A tryptophan in a loop of the target, the enzyme bis(5'-nucleosyl)-tetraphosphatase (asymmetrical), marked one end of the site for a 69-residue minibinder. Glutamates clustered beside it, and aromatic residues and lysines lined the rest of the surface. All structures and outcomes described here were computed, not measured.

Target sequence: MPVEKSAGAVIFSRADKKVDERSFVSPRRSAPVIEYLLLHYQAGHWDFPKGNIEKGEKLEETVKREVKEETGIEDIKFISGFKESIKYFYKLKGRNVFKTVTFFLAEAETKKVKISWEHIDYQWLPYQEAIAQLTFKNAKEILKKANHFLSKKGV

Starting binder sequence: MTREEVRKRLRFVRKVKNLFEDMRYWLFENAEKFSGSGSRKKYLETLEKIEKIIEVLQDEKEALEKALE

This is the structural model for those sequences.
Amino acid sequence: MPVEKSAGAVIFSRADKKVDERSFVSPRRSAPVIEYLLLHYQAGHWDFPKGNIEKGEKLEETVKREVKEETGIEDIKFISGFKESIKYFYKLKGRNVFKTVTFFLAEAETKKVKISWEHIDYQWLPYQEAIAQLTFKNAKEILKKANHFLSKKGV
Amino acid sequence: MTREEVRKRLRFVRKVKNLFEDMRYWLFENAEKFSGSGSRKKYLETLEKIEKIIEVLQDEKEALEKALE
């Protein structure tokens, strides 16, 4: 049975909260807002950066390459202990193909994005907006796990 | 074609194939939304067209991989 393997990442940034001088909320030390990077693919869906593992690459190498190719972000820091997979079967030419996509969790040091030819847009979104924007149920589940993981780590 | 040109073409073919696989996955995830007889027929026809495109891309991918062996 053919196996196709890809790797990607849930990319997040700690956006500083803007101080709204007209707000009744006085505290200026609000917790940073976590925002997730979503890409709008040419096929019409919103998803994470991901791509095929090339011969000789470790999974993290694939993720760094694909994130750079798709978003221009070169400096990401992997969050230790998060590694979640999407797995499914489909038929191709009468053969079953097993597809797996392994997601890491990584912090981007910049929110500056230059999308590739694969995409028509990008957005940095907080959790609730990101979960609603994602197209696929399996991607929503990955984000749910990532957001939960970050809350437990105190990030 | 040089080996580097083959590698670039292979990356391109893989990325395009992945886009069509994502469309196919969406159809499977939402199959129950196409249960009426007319919409079911269109769903199956659309799925078949996407699968034929993926098959062409798979053949090209395999040829490019063989060229790198």

The binder's first helix ran from the target's Trp117 past Asn52 and His45 to Phe136, while its second helix met the target's Leu92 and Lys93. Each candidate was made from, and compared with, the parent sequence, meaning the best design up to that point.

## Candidate 1: positions 51 and 55

In the binder's second helix, Glu51 was changed to Arg and Glu55 to Ser. Glu51 had grazed the target's Lys91 and Leu92, while Glu55 had packed against Leu92 and Lys93 and hydrogen bonded to the Lys93 backbone. The variant was predicted to bind better and became the parent sequence. Arg51 only brushed Leu92, and Ser55 kept just the packing on Lys93, so the contacts did not explain the gain.

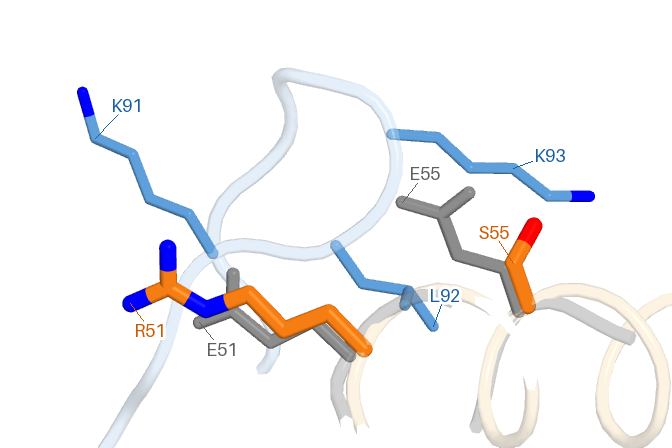
Glu51 to Arg and Glu55 to Ser near the target's Lys91, Leu92 and Lys93, with old side chains gray, new ones orange and target residues blue. Dashes in these pictures mark polar contacts in a single prediction; the text follows the consensus of the predictions, so the two can differ.

## Candidate 2: positions 19 and 22

In the first helix, Leu19 became Gln and Asp22 became Leu. Leu19 had rested on the target's Tyr41 and Ala43. Asp22 had packed against and hydrogen bonded to the target's His45, forming a salt bridge with Lys50 but lying near the like-charged Asp47. The pair was predicted to strongly disfavor complex formation. Gln19 retained only Tyr41, and Leu22 exchanged the old partners for the target's Phe136. A polar amide may have suited position 19 poorly, or leucine may have been too bulky at 22.

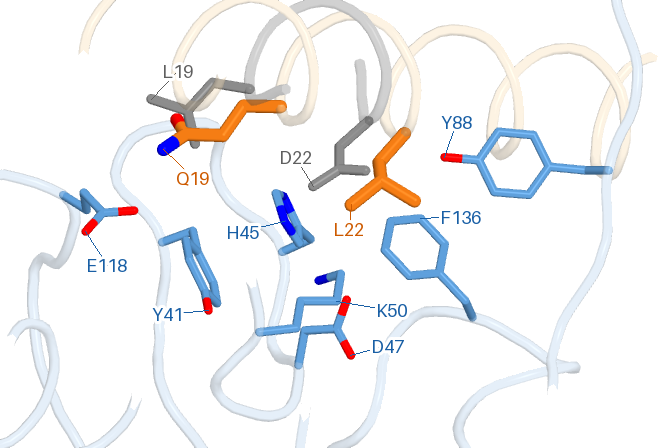
Leu19 to Gln and Asp22 to Leu, with the target's Tyr41, His45, Asp47, Lys50 and Phe136.

## Candidate 3: positions 55 and 58

Ser55, which lay against the target's Lys93, was returned to Glu, and Gln58, against the target's Leu92, became His. The predicted result was an improvement, and both mutations entered the parent sequence. Each new residue kept its predecessor's partner, although a few contacts elsewhere disappeared. Glutamate may have complemented the lysine's charge, or the flat histidine ring may have covered the leucine better; the effects were not separated.

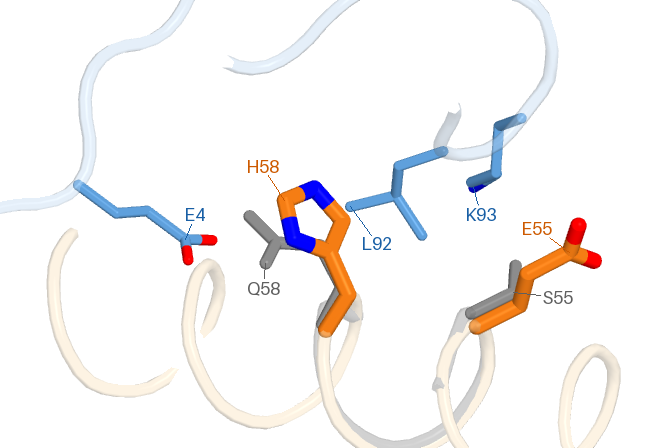
Ser55 to Glu and Gln58 to His beside the target's Leu92 and Lys93.

## Candidate 4: positions 11 and 15

Arg11 became Lys and Lys15 became Val. Arg11 had formed salt bridges with the target's Glu54 and Glu69. Lys15 had paired with its Glu66, Glu69, Glu70 and Glu118 while packing on Trp117 and Glu118. With these mutations, binding appeared diminished in the model. Lys11 still found glutamates, now Glu66 and Glu69, whereas Val15 kept the packing but could form no salt bridges. Removing a positive charge from this acidic cluster was the likelier cost, though it was not tested alone.

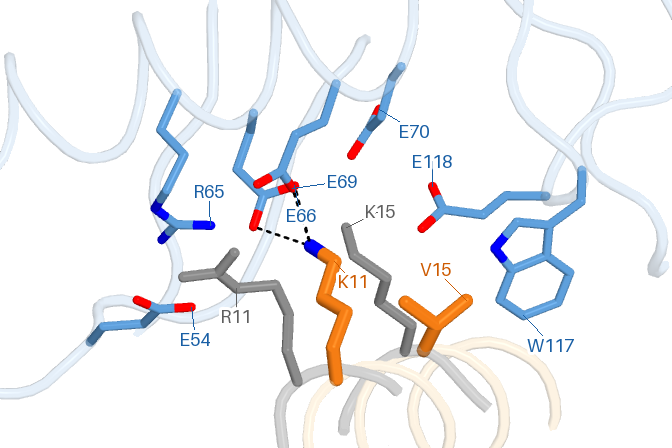
Arg11 to Lys and Lys15 to Val, with the target's Glu54, Glu66, Glu69, Glu70, Trp117 and Glu118.

## Candidate 5: position 24

Arg24, in marginal contact with the target's Tyr90 and Lys91, was changed to Gln. The variant was expected to bind about as well, and the parent sequence was retained. Gln24 packed against Lys91 and hydrogen bonded to its backbone, but hydrogen bonds to the target's His45 and Asn138 were lost elsewhere. Gains and losses may have canceled.

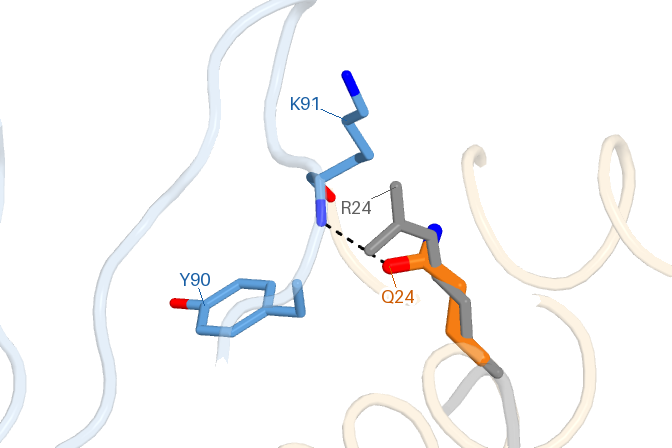
Arg24 to Gln beside the target's Tyr90 and Lys91.

## Candidate 6: position 25

Tyr25 to Phe removed the hydroxyl from a residue that had packed on the target's Phe136 and hydrogen bonded to its Asn138. By prediction, this left complex formation essentially unaffected, and it was not adopted. Phe25 preserved the ring contact without the hydrogen bond, suggesting that the bond contributed little.

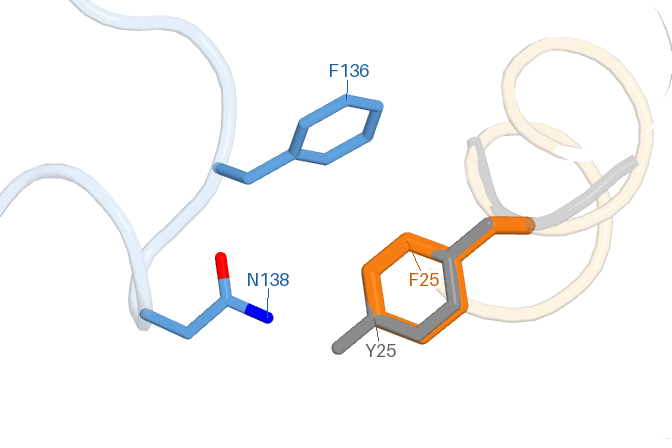
Tyr25 to Phe, with the target's Phe136 and Asn138.

## Candidate 7: position 18

Asn18, midway along the first helix, was changed to Tyr. Its amide had hydrogen bonded to the target's Asn52 and Lys99. The computed outcome was a major setback. The binder could no longer be placed reliably, so no new contacts could be assigned. A large ring probably could not fit where the compact amide had bridged its polar partners.

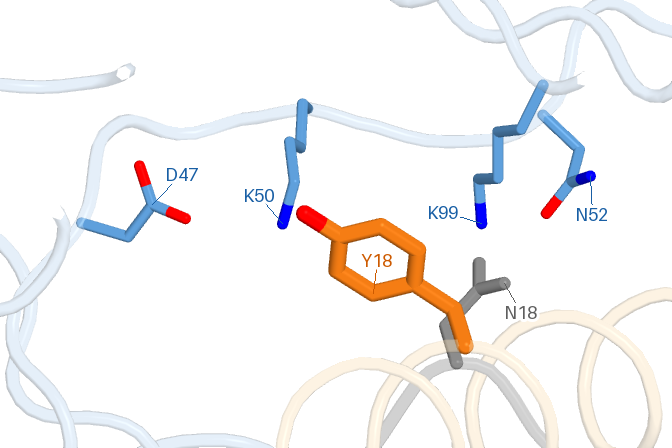
Asn18 to Tyr, laid onto the parent's pose, with the target's Asp47, Lys50, Asn52 and Lys99.

## Candidate 8: position 29

Glu29, which had skimmed the target's Thr135, Phe136 and Lys137, became Tyr. In its presence, predicted binding was diminished. Tyr29 packed on Phe136, and the binder's Tyr25 lost its hydrogen bond to Asn138. Because candidate 6 had tolerated that loss, the contacts offered no clear explanation, although giving up a negative charge near Lys137 may have mattered.

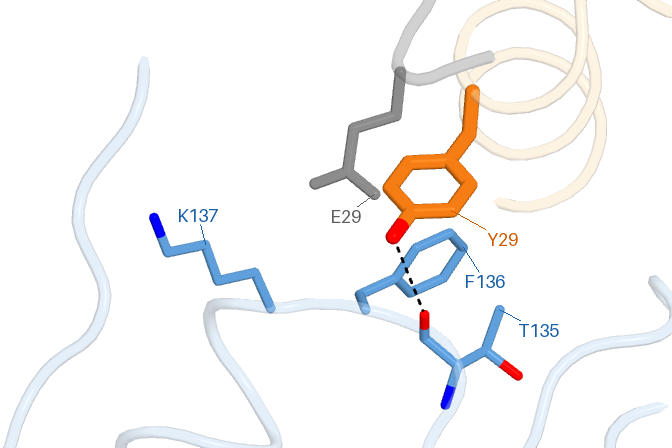
Glu29 to Tyr near the target's Thr135, Phe136 and Lys137.

## Candidate 9: position 14

Arg14, which had lain against the target's Asn52, was replaced by Tyr. The variant was predicted to bind far worse, and modelling gave no dependable arrangement of the complex. A rigid ring may have been unable to follow the surface as the flexible arginine had, and the positive charge may also have been useful near the target's Glu54.

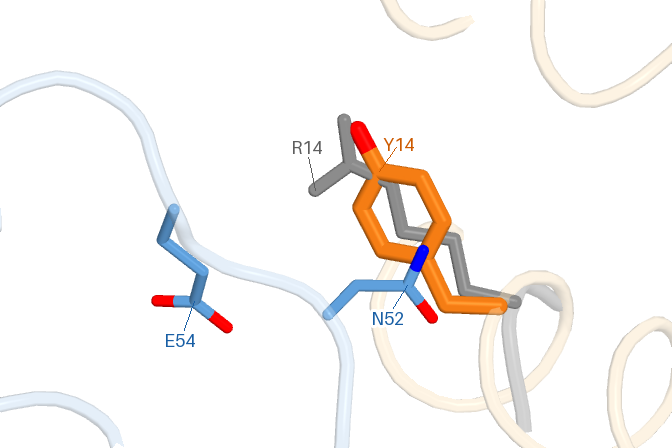
Arg14 to Tyr, superimposed on the parent's pose, with the target's Asn52 and Glu54.

## Candidate 10: positions 55 and 59

Glu55 became Val and Asp59 became Glu. Both had engaged the target's Lys93, the former by packing and the latter through a salt bridge. The pair was expected to disfavor complex formation. Both interactions survived, so the contacts gave no clear cause. Valine, which is uncharged and forms helices less readily than glutamate, was a plausible suspect.

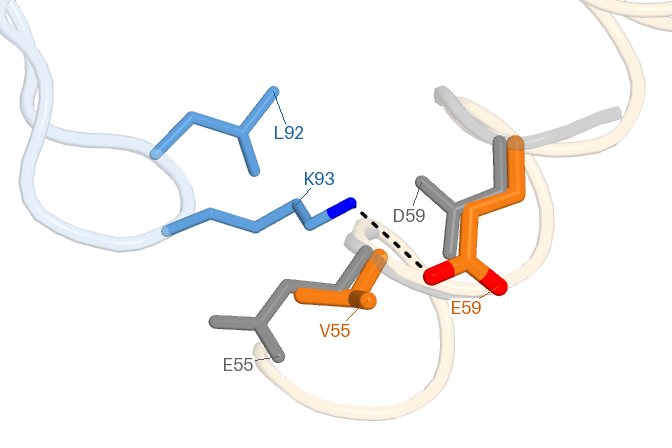
Glu55 to Val and Asp59 to Glu, with the target's Leu92 and Lys93.

## Candidate 11: positions 54 and 55

The binder's Ile54, at the fringe of the target's Leu92, became His, and Glu55, against its Lys93, became Lys. The prediction was a setback. His54 packed on the target's Tyr90 and Leu92, Lys55 stayed against Lys93, and new salt bridges formed elsewhere. Placing lysine beside lysine, or replacing a nonpolar isoleucine, may have outweighed these additions.

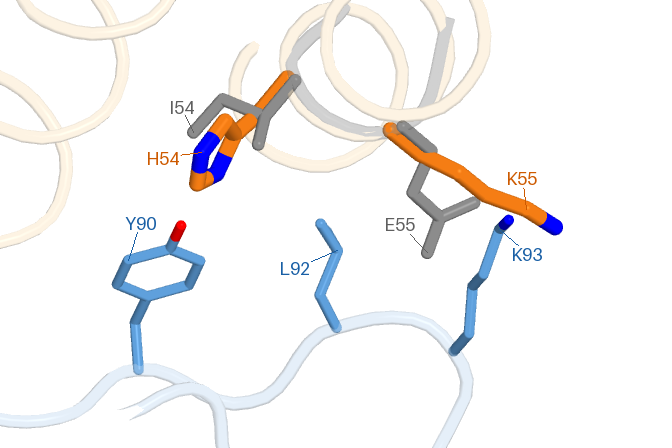
Ile54 to His and Glu55 to Lys, with the target's Tyr90, Leu92 and Lys93.

## Candidate 12: position 22

Asp22 was changed to Ala. The aspartate had hydrogen bonded to the target's His45 and paired with Lys50, close to the negative Asp47. With alanine present, modelled binding was enhanced, and the candidate became the parent sequence. Ala22 simply packed on His45, while the binder's Leu19 regained contact with the target's Ala43 and Arg11 packed on its Glu54.

Repulsion from Asp47 and the cost of stripping water from a carboxylate may have exceeded the value of the polar bonds. Alanine also favors helices. Leucine had removed the same charge in candidate 2, so small size may have mattered too, although Gln19 clouded that comparison.

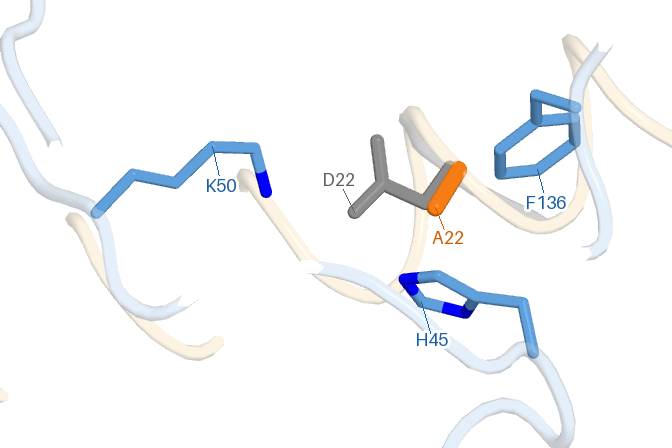
Asp22 to Ala, with the target's His45, Lys50 and Phe136.

## Candidate 13: positions 55 and 61

Glu55, packed on the target's Lys93, became Thr, and Lys61, only just reaching the target's Glu4, became Phe. The variant was predicted to bind worse. Thr55 remained against Lys93, but Phe61 found no lasting partner. Each mutation removed a charge complementary to the nearby target residue, and either could have been responsible.

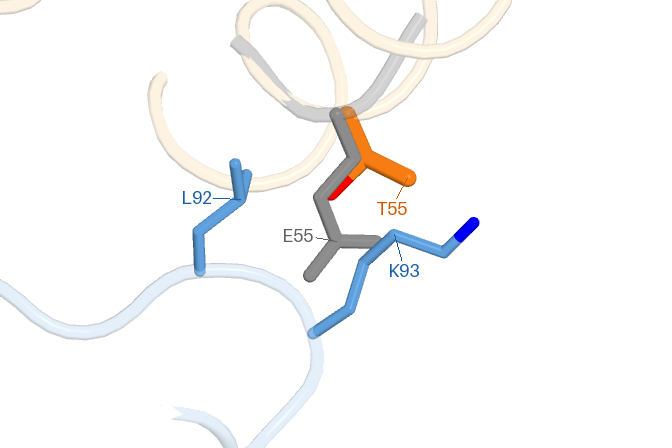
Glu55 to Thr beside the target's Leu92 and Lys93.

## Candidate 14: positions 51 and 59

Arg51, which lacked a stable target contact, was returned to Glu, and Asp59, salt bridged to the target's Lys93, became Glu. Complex formation was predicted to be about unchanged, and the parent sequence stood. Glu51 packed on the target's Leu92, while Glu59 lost the salt bridge. Unless the effects offset each other, neither Arg51 nor that bridge was essential.

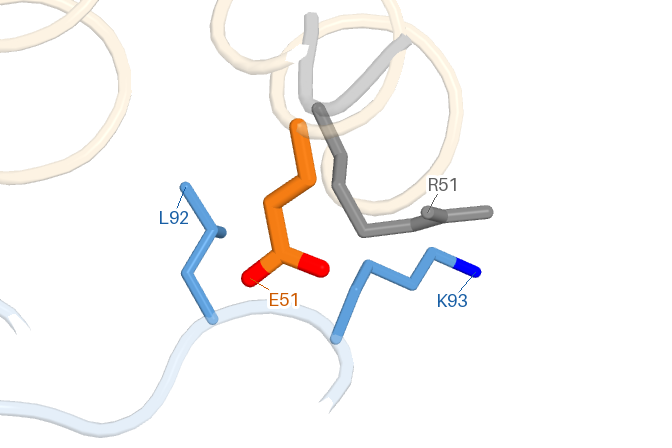
Arg51 to Glu near the target's Leu92 and Lys93.

## Candidate 15: position 6

Val6, early in the first helix and without a persistent target contact, became Leu. The computed result was a neutral change, which was not carried forward. Leu6 likewise found no partner, consistent with a position outside the interface.

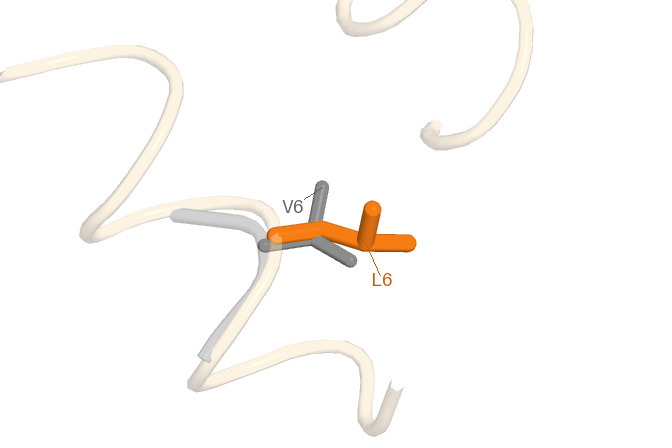
Val6 to Leu, with no target residue close enough to be drawn.

## Candidate 16: positions 19 and 55

Leu19, resting on the target's Tyr41 and Ala43, became Ile, and Glu55, against its Lys93, became Arg. With this pair, binding appeared weaker in the prediction. Ile19 kept Ala43 but traded Tyr41 for Trp117, and Arg55 packed on the target's Leu92 and Lys93. The altered branching at 19 or a positive charge beside Lys93 could each have accounted for the decline.

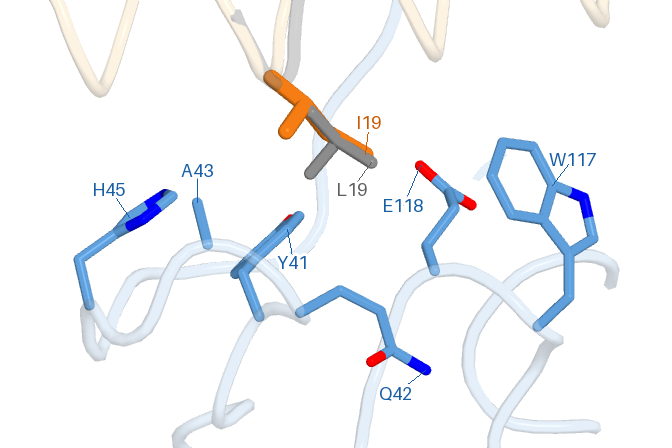
Leu19 to Ile, with the target's Tyr41, Ala43 and Trp117.

## Candidate 17: position 69

The binder's last residue, Glu69, which had no regular contact with the target, became Asp. The variant was expected to bind about as well and was not adopted. Asp69 also remained unengaged, so shortening it presumably changed little.

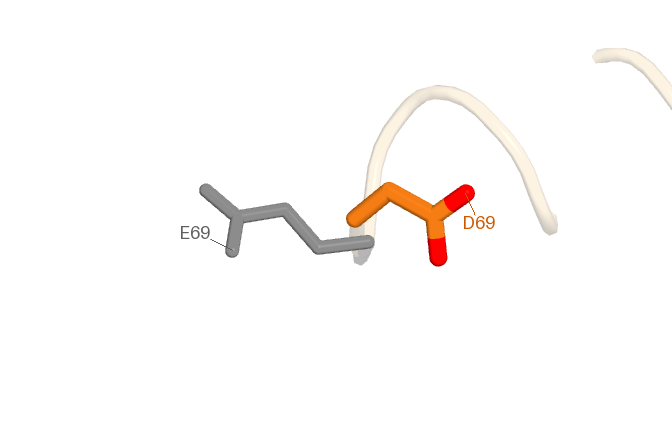
The binder's Glu69 to Asp, with no target residue near enough to be shown.

## The final design and the site's preferences

Candidate 12 was the best design overall, with a confidently modelled interface and far better predicted binding than the start. It carried Asp22 to Ala, Glu51 to Arg and Gln58 to His, with position 55 back at glutamate. Only Ala22 had been tested alone.

Final binder sequence: MTREEVRKRLRFVRKVKNLFEAMRYWLFENAEKFSGSGSRKKYLETLEKIRKIIEVLHDEKEALEKALE

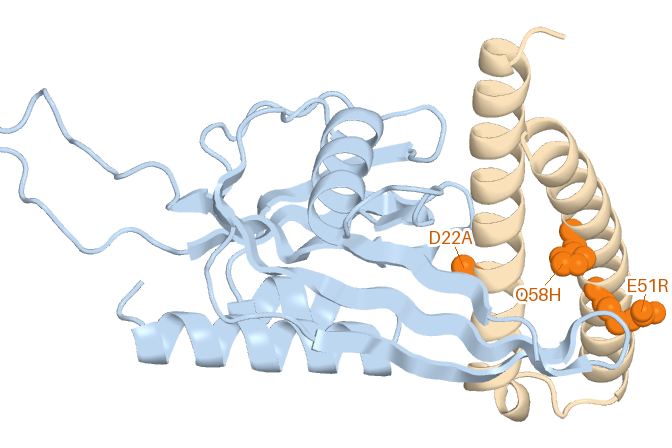
The final complex, with the target pale blue, the binder pale orange and side chains differing from the start as orange spheres.

The first helix carried most of the interface. There the predictions favored long, positive side chains at 11 and 15 for the target's glutamates, arginine at 14, and a compact amide at 18 between its Asn52 and Lys99. They favored leucine at 19, against Tyr41 and Ala43, and a small, uncharged residue at 22, against His45. Either Tyr or Phe served at 25 to cover the target's Phe136. The binder's Phe12, Val16 and Trp26 added packing on the target's Trp117 and Phe136 but were never varied.

On the second helix, the predictions favored Glu55 together with His58 against the target's Lys93 and Leu92. Candidates with Val, Thr, Lys or Arg at 55 all fared worse, though each carried another mutation. Above all, the predictions argued against tyrosine at 14 or 18, and against combining Gln19 with Leu22. Tyrosine at 29 was also disfavored, despite adding an aromatic contact with the target.